Client: The target is a TIGR04140 family protein from Thermococcus. What site does the antibody Fv face?

Consultant: Mostly strands and their neighbouring loops, with a short stretch of helix. The structures are computed, and every effect on binding described here comes from calculation rather than experiment.

Client: Here is the target: MRKKLITAIPPDEVLKIKEISKAKVEIKIREVGLYFGMPRWMVVIDGSDEEVEKFMGVLMRSRAGG

And the starting design: VH: EVQLVQSGAEVKKPGSSVKVSCKASGGSFSSVAYSWVRQAPGQGLEWMGGILPRVDMANYAQKFQGRVTITADESTSTAYMELSSLRSEDTAVYYCARMSENKRDATYSWGQGTLVTVSS VL: NFMLTQPHSVSESPGKTVTISCTRSSGSFRYYGVYWYQQRPGSAPTTVIYRNDKRASGVPDRFSGSIDSSSNSASLTISGLKTEDEADYYCQSNDGFGITEVFGGGTKLTVL

Computed backbone of the complex, before any changes:
Amino acid sequence: MRKKLITAIPPDEVLKIKEISKAKVEIKIREVGLYFGMPRWMVVIDGSDEEVEKFMGVLMRSRAGG
Amino acid sequence: EVQLVQSGAEVKKPGSSVKVSCKASGGSFSSVAYSWVRQAPGQGLEWMGGILPRVDMANYAQKFQGRVTITADESTSTAYMELSSLRSEDTAVYYCARMSENKRDATYSWGQGTLVTVSS
Amino acid sequence: NFMLTQPHSVSESPGKTVTISCTRSSGSFRYYGVYWYQQRPGSAPTTVIYRNDKRASGVPDRFSGSIDSSSNSASLTISGLKTEDEADYYCQSNDGFGITEVFGGGTKLTVL
């Protein structure tokens, strides 16, 4: 599975989320513009369906309160 | 400083589509997001979706998913919103808006609005 | 995934102070910010406050914004009310997922 998303989460925090999740995924991150004066990054996640969903689960929980 | 000029008012029949344009001038086109917001008569502001032109990625409010398409043409500095399968409740003023390019100043610039009337 | 709740209407006399509230159902205004727009009848909205408490260019200093993290609410305060302040006021915010926006339902300010 290859998943693309736009996020306010900076690259170093995305990489920390990968570490916490222990998901076996490849991640590429690029800055893609400003939204409400803050950078947005496009994150491309490659891996098996299970591993991508594992990463996405941790990502979504880390942002649930905010 | 940035000016957004929208296309003129339209009268449409139910079941048809409308495409509204929003031309930006006075700033860089692709560095910021563009939003589309509508307002039915006597109602509040309703976000429809937006686009980040640098990567040609659009996001839509769930209510409009499947009926709205938002695009951008960098060569003409113009954003577009197309709404299909029109119904009478789609009668509204449609606004485009964009954020300032300054990451420390996140004010919206609003277009003048485009009245779309859907009637038989 | 979140809602912004505003009172439907508020009213106050000229020269007095009014506060318009906006409550966010989830996610903090500290992280995402609140934006306030004024809309007079027949006109496009204009920005009054951006990023919680910053006035847009040309907005009088009698307009101010604030947030309260404990209640996850935002306030637009207008002191020294003038009849020209009679308008609809909308709060708006975003989240960290893509390009997603939500507007409050709007508050009609009447200056009596």

Consultant: Numbering runs sequentially along each chain, not by an antibody scheme. H: and L: mark the binder's heavy and light chains; residues without a prefix are the target's.

Client: What happens with H:E101Y and L:Y35F together?

Consultant: H:E101 only grazes L34, while L:Y35 lies against F36. The pair is predicted to be neutral, so the starting design stays. The new tyrosine rests on L34 and the phenylalanine keeps F36. L:I99 gains a backbone hydrogen bond to Y35, but H:K103 loses L34, so gains and losses may cancel.

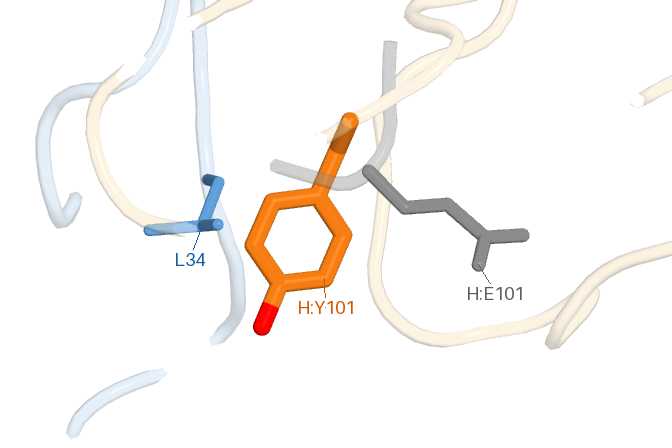
H:E101Y beside target L34, with the old side chain gray, the new one orange and the target blue. Here and below, any dashes link polar atoms that lie close in one sampled model; the text counts only contacts that most of the models share.

Client: What about L:N94R?

Consultant: L:N94 sits against the rings of Y35 and F36. With arginine, the design ranks worse than the start. The model cannot place it reliably, but a long, charged side chain plausibly fits poorly beside those rings.

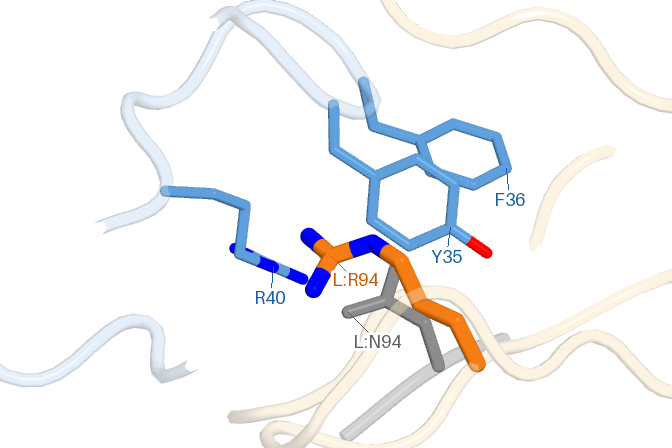
L:N94R with target Y35, F36 and R40.

Client: And L:I99P?

Consultant: This CDR-L3 isoleucine leans on Y35. Predicted binding is about the same, and the edit is not kept. The pose is uncertain, so contacts offer no explanation.

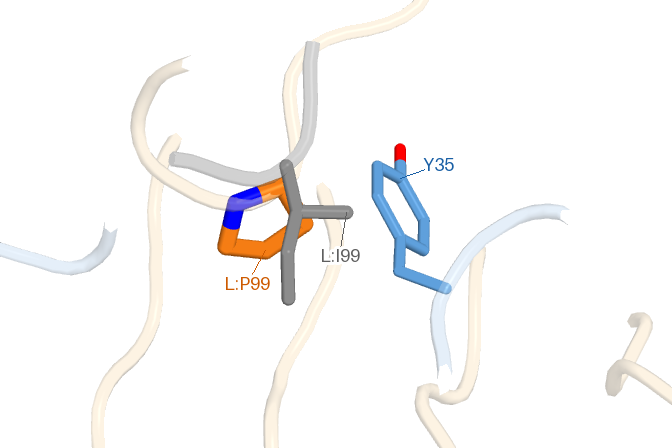
L:I99P beside target Y35.

Client: How does L:R51F fare?

Consultant: L:R51, in CDR-L2, just brushes F36 and M38. The design ranks level with the start, which stays. No dependable pose shows whether the new ring reaches either residue.

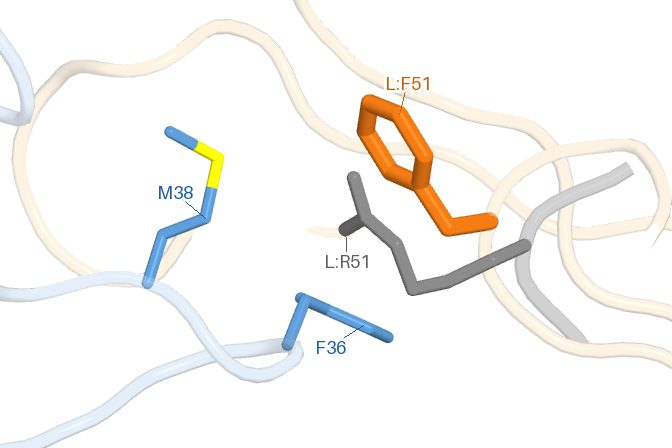
L:R51F with target F36 and M38.

Client: What do H:M99L and L:N94V do?

Consultant: H:M99 meets F36 from CDR-H3, and L:N94 meets Y35 and F36 from CDR-L3. Predicted affinity rises, making this the best design so far, and both edits carry forward. Leucine and valine each touch both rings; L:Y31 also gains M38, while H:R54 loses V32. Compact, nonpolar side chains probably suit this aromatic pair, though neither edit can take the credit alone.

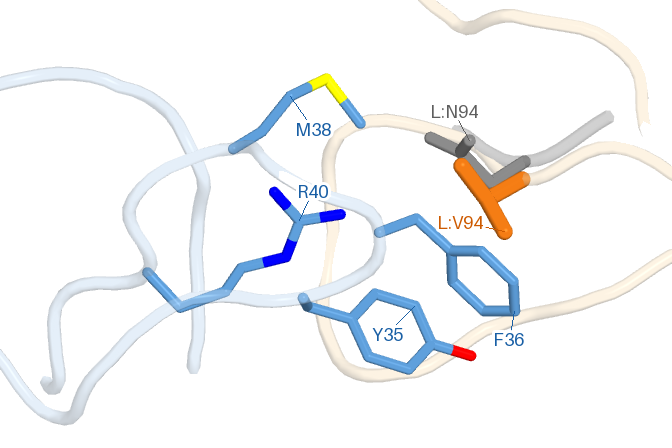
L:N94V with target Y35, F36, M38 and R40.

Client: From there, what about L:I99M?

Consultant: The isoleucine still contacts Y35. Methionine is predicted to be deleterious and is dropped. Without a trustworthy pose, one can only suspect that its flexible chain supports the loop less well than a more constrained residue.

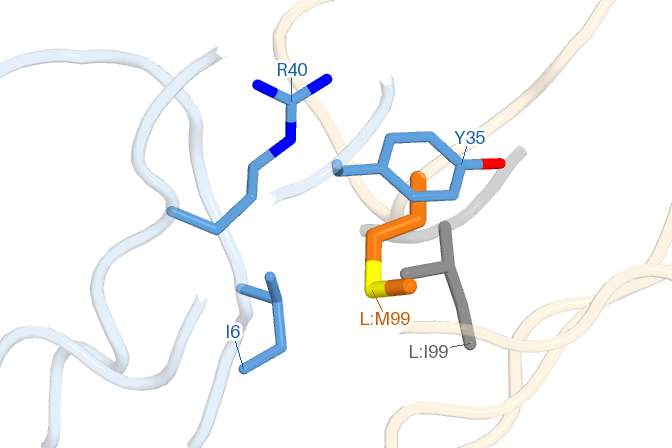
L:I99M with target I6, Y35 and R40.

Client: And H:M57F, H:Y108F and L:Y31I together?

Consultant: H:M57 spans K4, L5, I6 and M42, H:Y108 touches F36, and L:Y31 touches M38. This ranks about the same as the best design so far, so none is kept. H:F57 contacts only L5 and I6, H:F108 retains F36, and L:I31 hardly reaches M38. A gain from one edit could be hiding a loss from another.

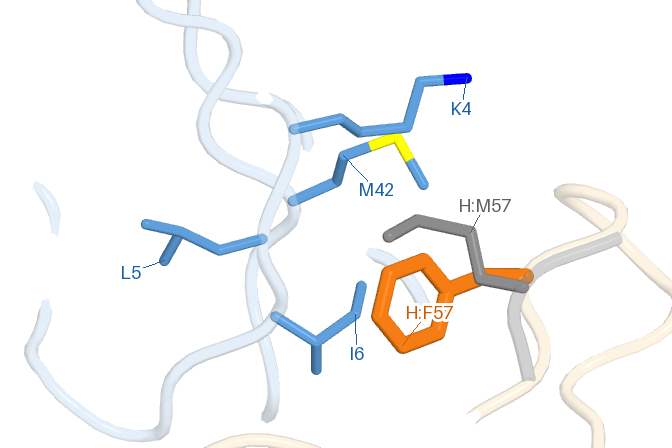
H:M57F with target K4, L5, I6 and M42.

Client: What comes of L:V94Y with L:D95G?

Consultant: L:V94 nestles against Y35 and F36, and the backbone of L:D95 hydrogen-bonds to R40. Predicted binding is far weaker, and no clear pose emerges. Tyrosine may be too bulky here, as arginine may be, and glycine may loosen the loop; the effects cannot be separated.

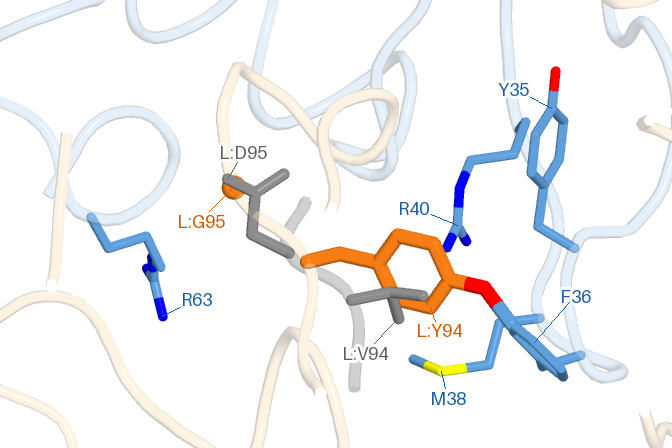
L:V94Y and L:D95G with target Y35, F36, M38, R40 and R63.

Client: How about H:K103P, L:Y32F and L:E101A?

Consultant: H:K103 contacts L34 and L:Y32 contacts M38. L:E101 lies against Y35 and F36 and hydrogen-bonds to Y35. By the model, this design is far less likely to bind. Its placement is unresolved. Alanine cannot make glutamate's side-chain hydrogen bond, and proline could distort CDR-H3, but no single edit can be blamed.

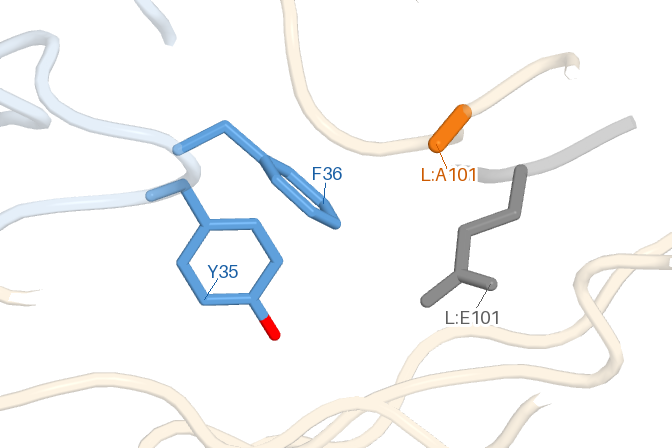
L:E101A with target Y35 and F36.

Client: What if L:Y32F comes with H:S31N and H:N102T?

Consultant: L:Y32 touches M38, while neither heavy-chain residue has a persistent target contact. The design ranks better, and all three edits join the best design so far. L:F32 reaches G66 as well as M38, H:T102 skims L34, and H:N31 has no stable partner. H:L52 gains I6, and H:E101 gains L34 and Y35 as H:K103 leaves L34. The benefit may lie in this wider resettling. It also makes L:Y32F a less likely cause of the previous design's fall.

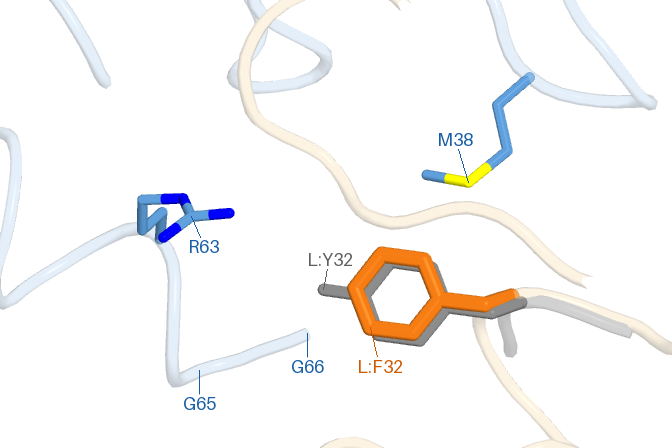
L:Y32F with target M38, R63, G65 and G66.

Client: What about H:V55N and L:G96Q?

Consultant: H:V55 sits on V32 and M42, and the backbone of L:G96 hydrogen-bonds to T7 and to the backbone of A8. Predicted affinity falls sharply, and the model settles on no pose. Asparagine brings a polar group to a greasy patch, while glutamine may crowd a close backbone approach. Either could be responsible.

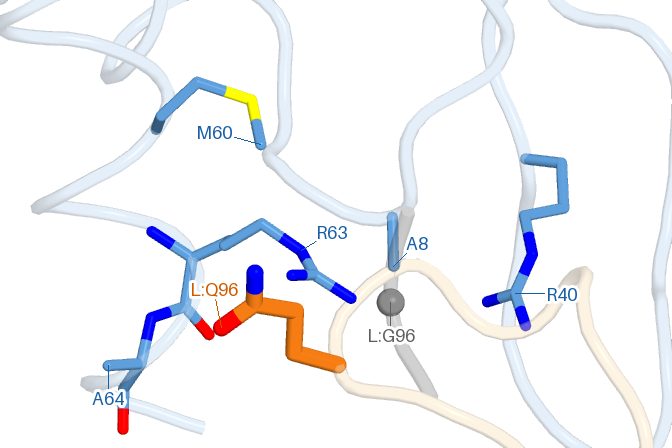
L:G96Q, laid onto the earlier design's pose, with target A8, R40, M60, R63 and A64.

Client: And L:F97Q alone?

Consultant: The phenylalanine rests against M60 in the target's helix. Glutamine ranks far worse, and here the loss belongs to one edit. The new geometry is uncertain, but the ring probably serves as a hydrophobic anchor that a polar amide cannot replace.

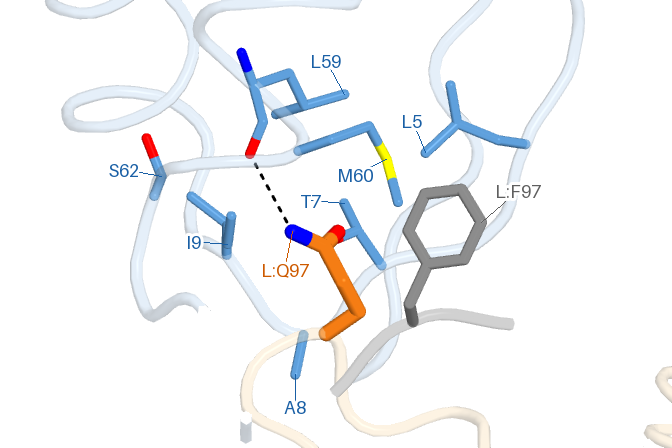
L:F97Q with target L5, T7, A8, I9, L59, M60 and S62.

Client: What does L:I99P do on the best design so far?

Consultant: The isoleucine again lies against Y35. This time proline is predicted to be beneficial, and it carries forward. It keeps the Y35 contact. H:N31 now meets G33 and L34, and H:L52 reaches Y35, while H:L99 and L:V94 lose that ring. Proline may fix the loop in a useful shape; since it is neutral in the starting design, the benefit seems to depend on the intervening edits.

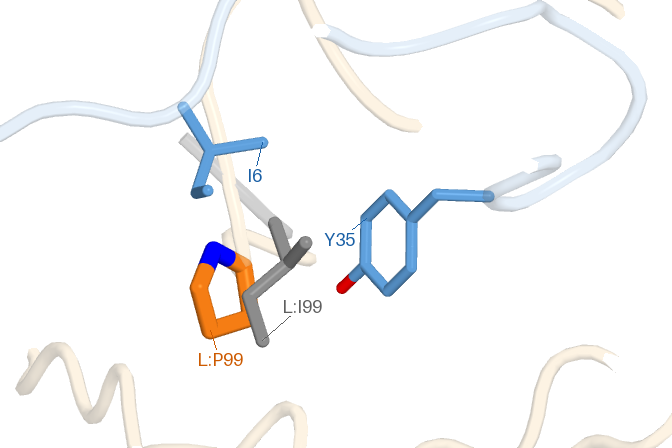
L:I99P with target I6 and Y35.

Client: And H:M57F by itself?

Consultant: This CDR-H2 methionine covers K4, L5, I6 and M42 on the target's strands. Predicted binding is stronger, giving a new best design so far. Phenylalanine touches the same residues, so the partners alone do not explain the gain. A flat, rigid ring may fit this surface more snugly, an advantage perhaps masked earlier by the accompanying edits or the different background.

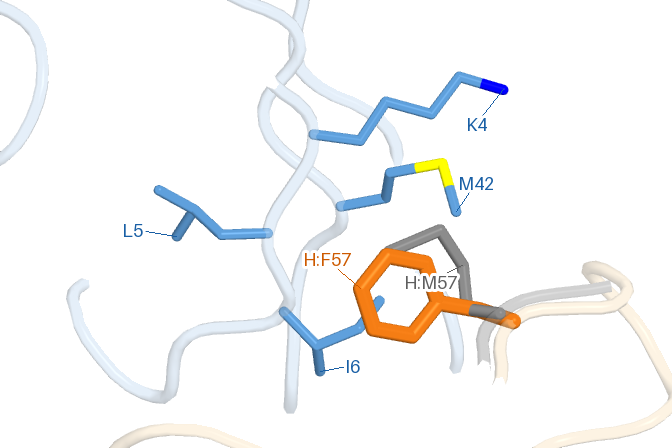
H:M57F with target K4, L5, I6 and M42.

Client: How do H:Y108I and L:G96V fare?

Consultant: H:Y108 contacts F36, and the L:G96 backbone hydrogen-bonds to T7, A8 and R40. The design ranks far worse. Yet isoleucine still touches F36, and valine keeps those bonds while adding contacts with I9 and R63. Elsewhere, H:N31 loses its side-chain contacts with G33 and L34, though it and H:A33 gain backbone bonds to L34. The contacts do not readily explain so large a fall. Strain from replacing glycine, or poorer cover of F36 without the tyrosine ring, might.

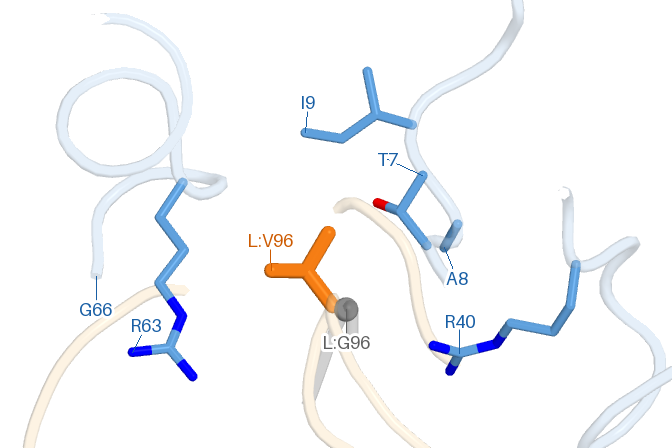
L:G96V with target T7, A8, I9, R40, R63 and G66.

Client: What about H:Y108I and L:G96V together with L:Y31K?

Consultant: The first two positions start with the contacts just described, and L:Y31 lies against M38 and R63, hydrogen-bonding to the latter. Predicted binding is again far weaker than for the best design so far. Lysine scarcely reaches M38 and G66, the isoleucine and valine make the same contacts as before, and H:N31 again loses G33 and L34. The shared pair of edits is the likely cause.

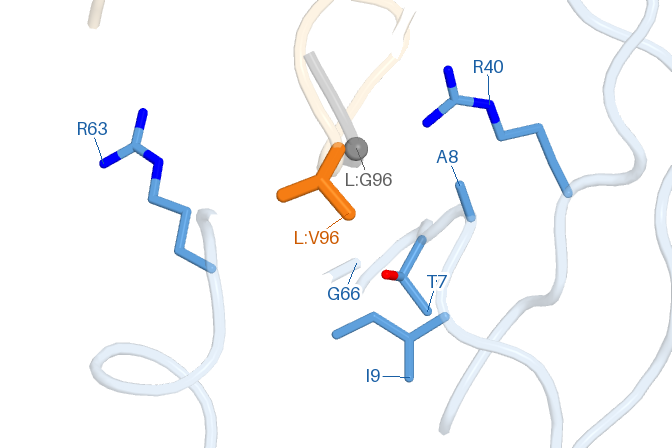
L:G96V among target T7, A8, I9, R40, R63 and G66.

Client: And L:Y31K on its own?

Consultant: It replaces the same tyrosine against M38 and R63. The edit is predicted to be neutral and is not kept. Lysine holds on to M38 but loses the hydrogen bond and puts a positive charge near R63. The position seems tolerant, which further implicates H:Y108I, L:G96V or both in the preceding losses.

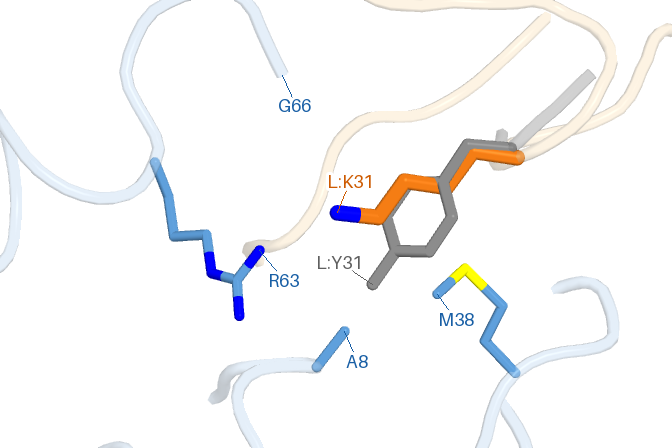
L:Y31K with target A8, M38, R63 and G66.

Client: Which design is best overall?

Consultant: The one carrying H:S31N, H:M57F, H:M99L, H:N102T, L:Y32F, L:N94V and L:I99P. It ranks far better than the start, and its interface is predicted with confidence.

Its sequence is: VH: EVQLVQSGAEVKKPGSSVKVSCKASGGSFSNVAYSWVRQAPGQGLEWMGGILPRVDFANYAQKFQGRVTITADESTSTAYMELSSLRSEDTAVYYCARLSETKRDATYSWGQGTLVTVSS VL: NFMLTQPHSVSESPGKTVTISCTRSSGSFRYFGVYWYQQRPGSAPTTVIYRNDKRASGVPDRFSGSIDSSSNSASLTISGLKTEDEADYYCQSVDGFGPTEVFGGGTKLTVL

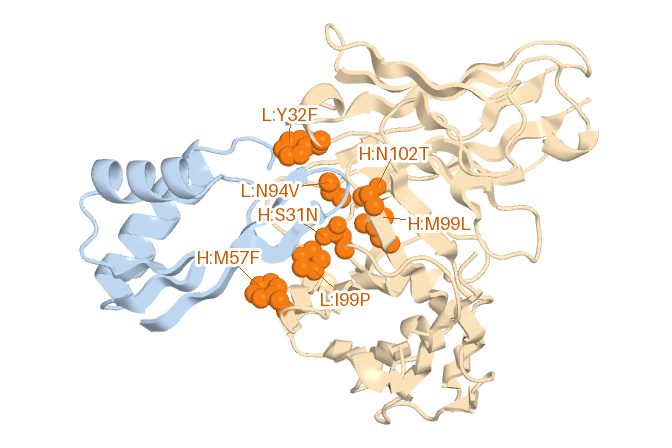
The whole final complex, with the target pale blue, the binder pale orange and side chains that differ from the start as orange spheres.

Client: So what does this target want from a binder?

Consultant: The predictions favor a close, largely nonpolar enclosure for Y35 and F36. H:L99, H:Y108, L:Y35 and L:V94 surround F36, joined by both chains' E101, while H:A33, H:L52 and L:P99 meet Y35. A compact side chain appears to suit L:94, and proline helps at L:99 in the improved background.

They also favor two aromatic anchors: H:F57 on the strand surface around I6 and M42, and L:F97 against L5, T7, L59, M60 and R63. Around the latter, the CDR-L3 backbone from L:D95 to L:G98 hydrogen-bonds to I6, T7, A8 and R40. Glycine is the safest choice at L:96, since every design replacing it ranks far worse, although each carries other edits.

The clearest things to avoid are arginine at L:94, glutamine at L:97 and methionine at L:99. Combined edits also cast doubt on tyrosine at L:94 and on giving up H:V55, H:K103, H:Y108, L:D95 or L:E101. L:31 has more freedom, and an added contact does not by itself mean stronger predicted binding.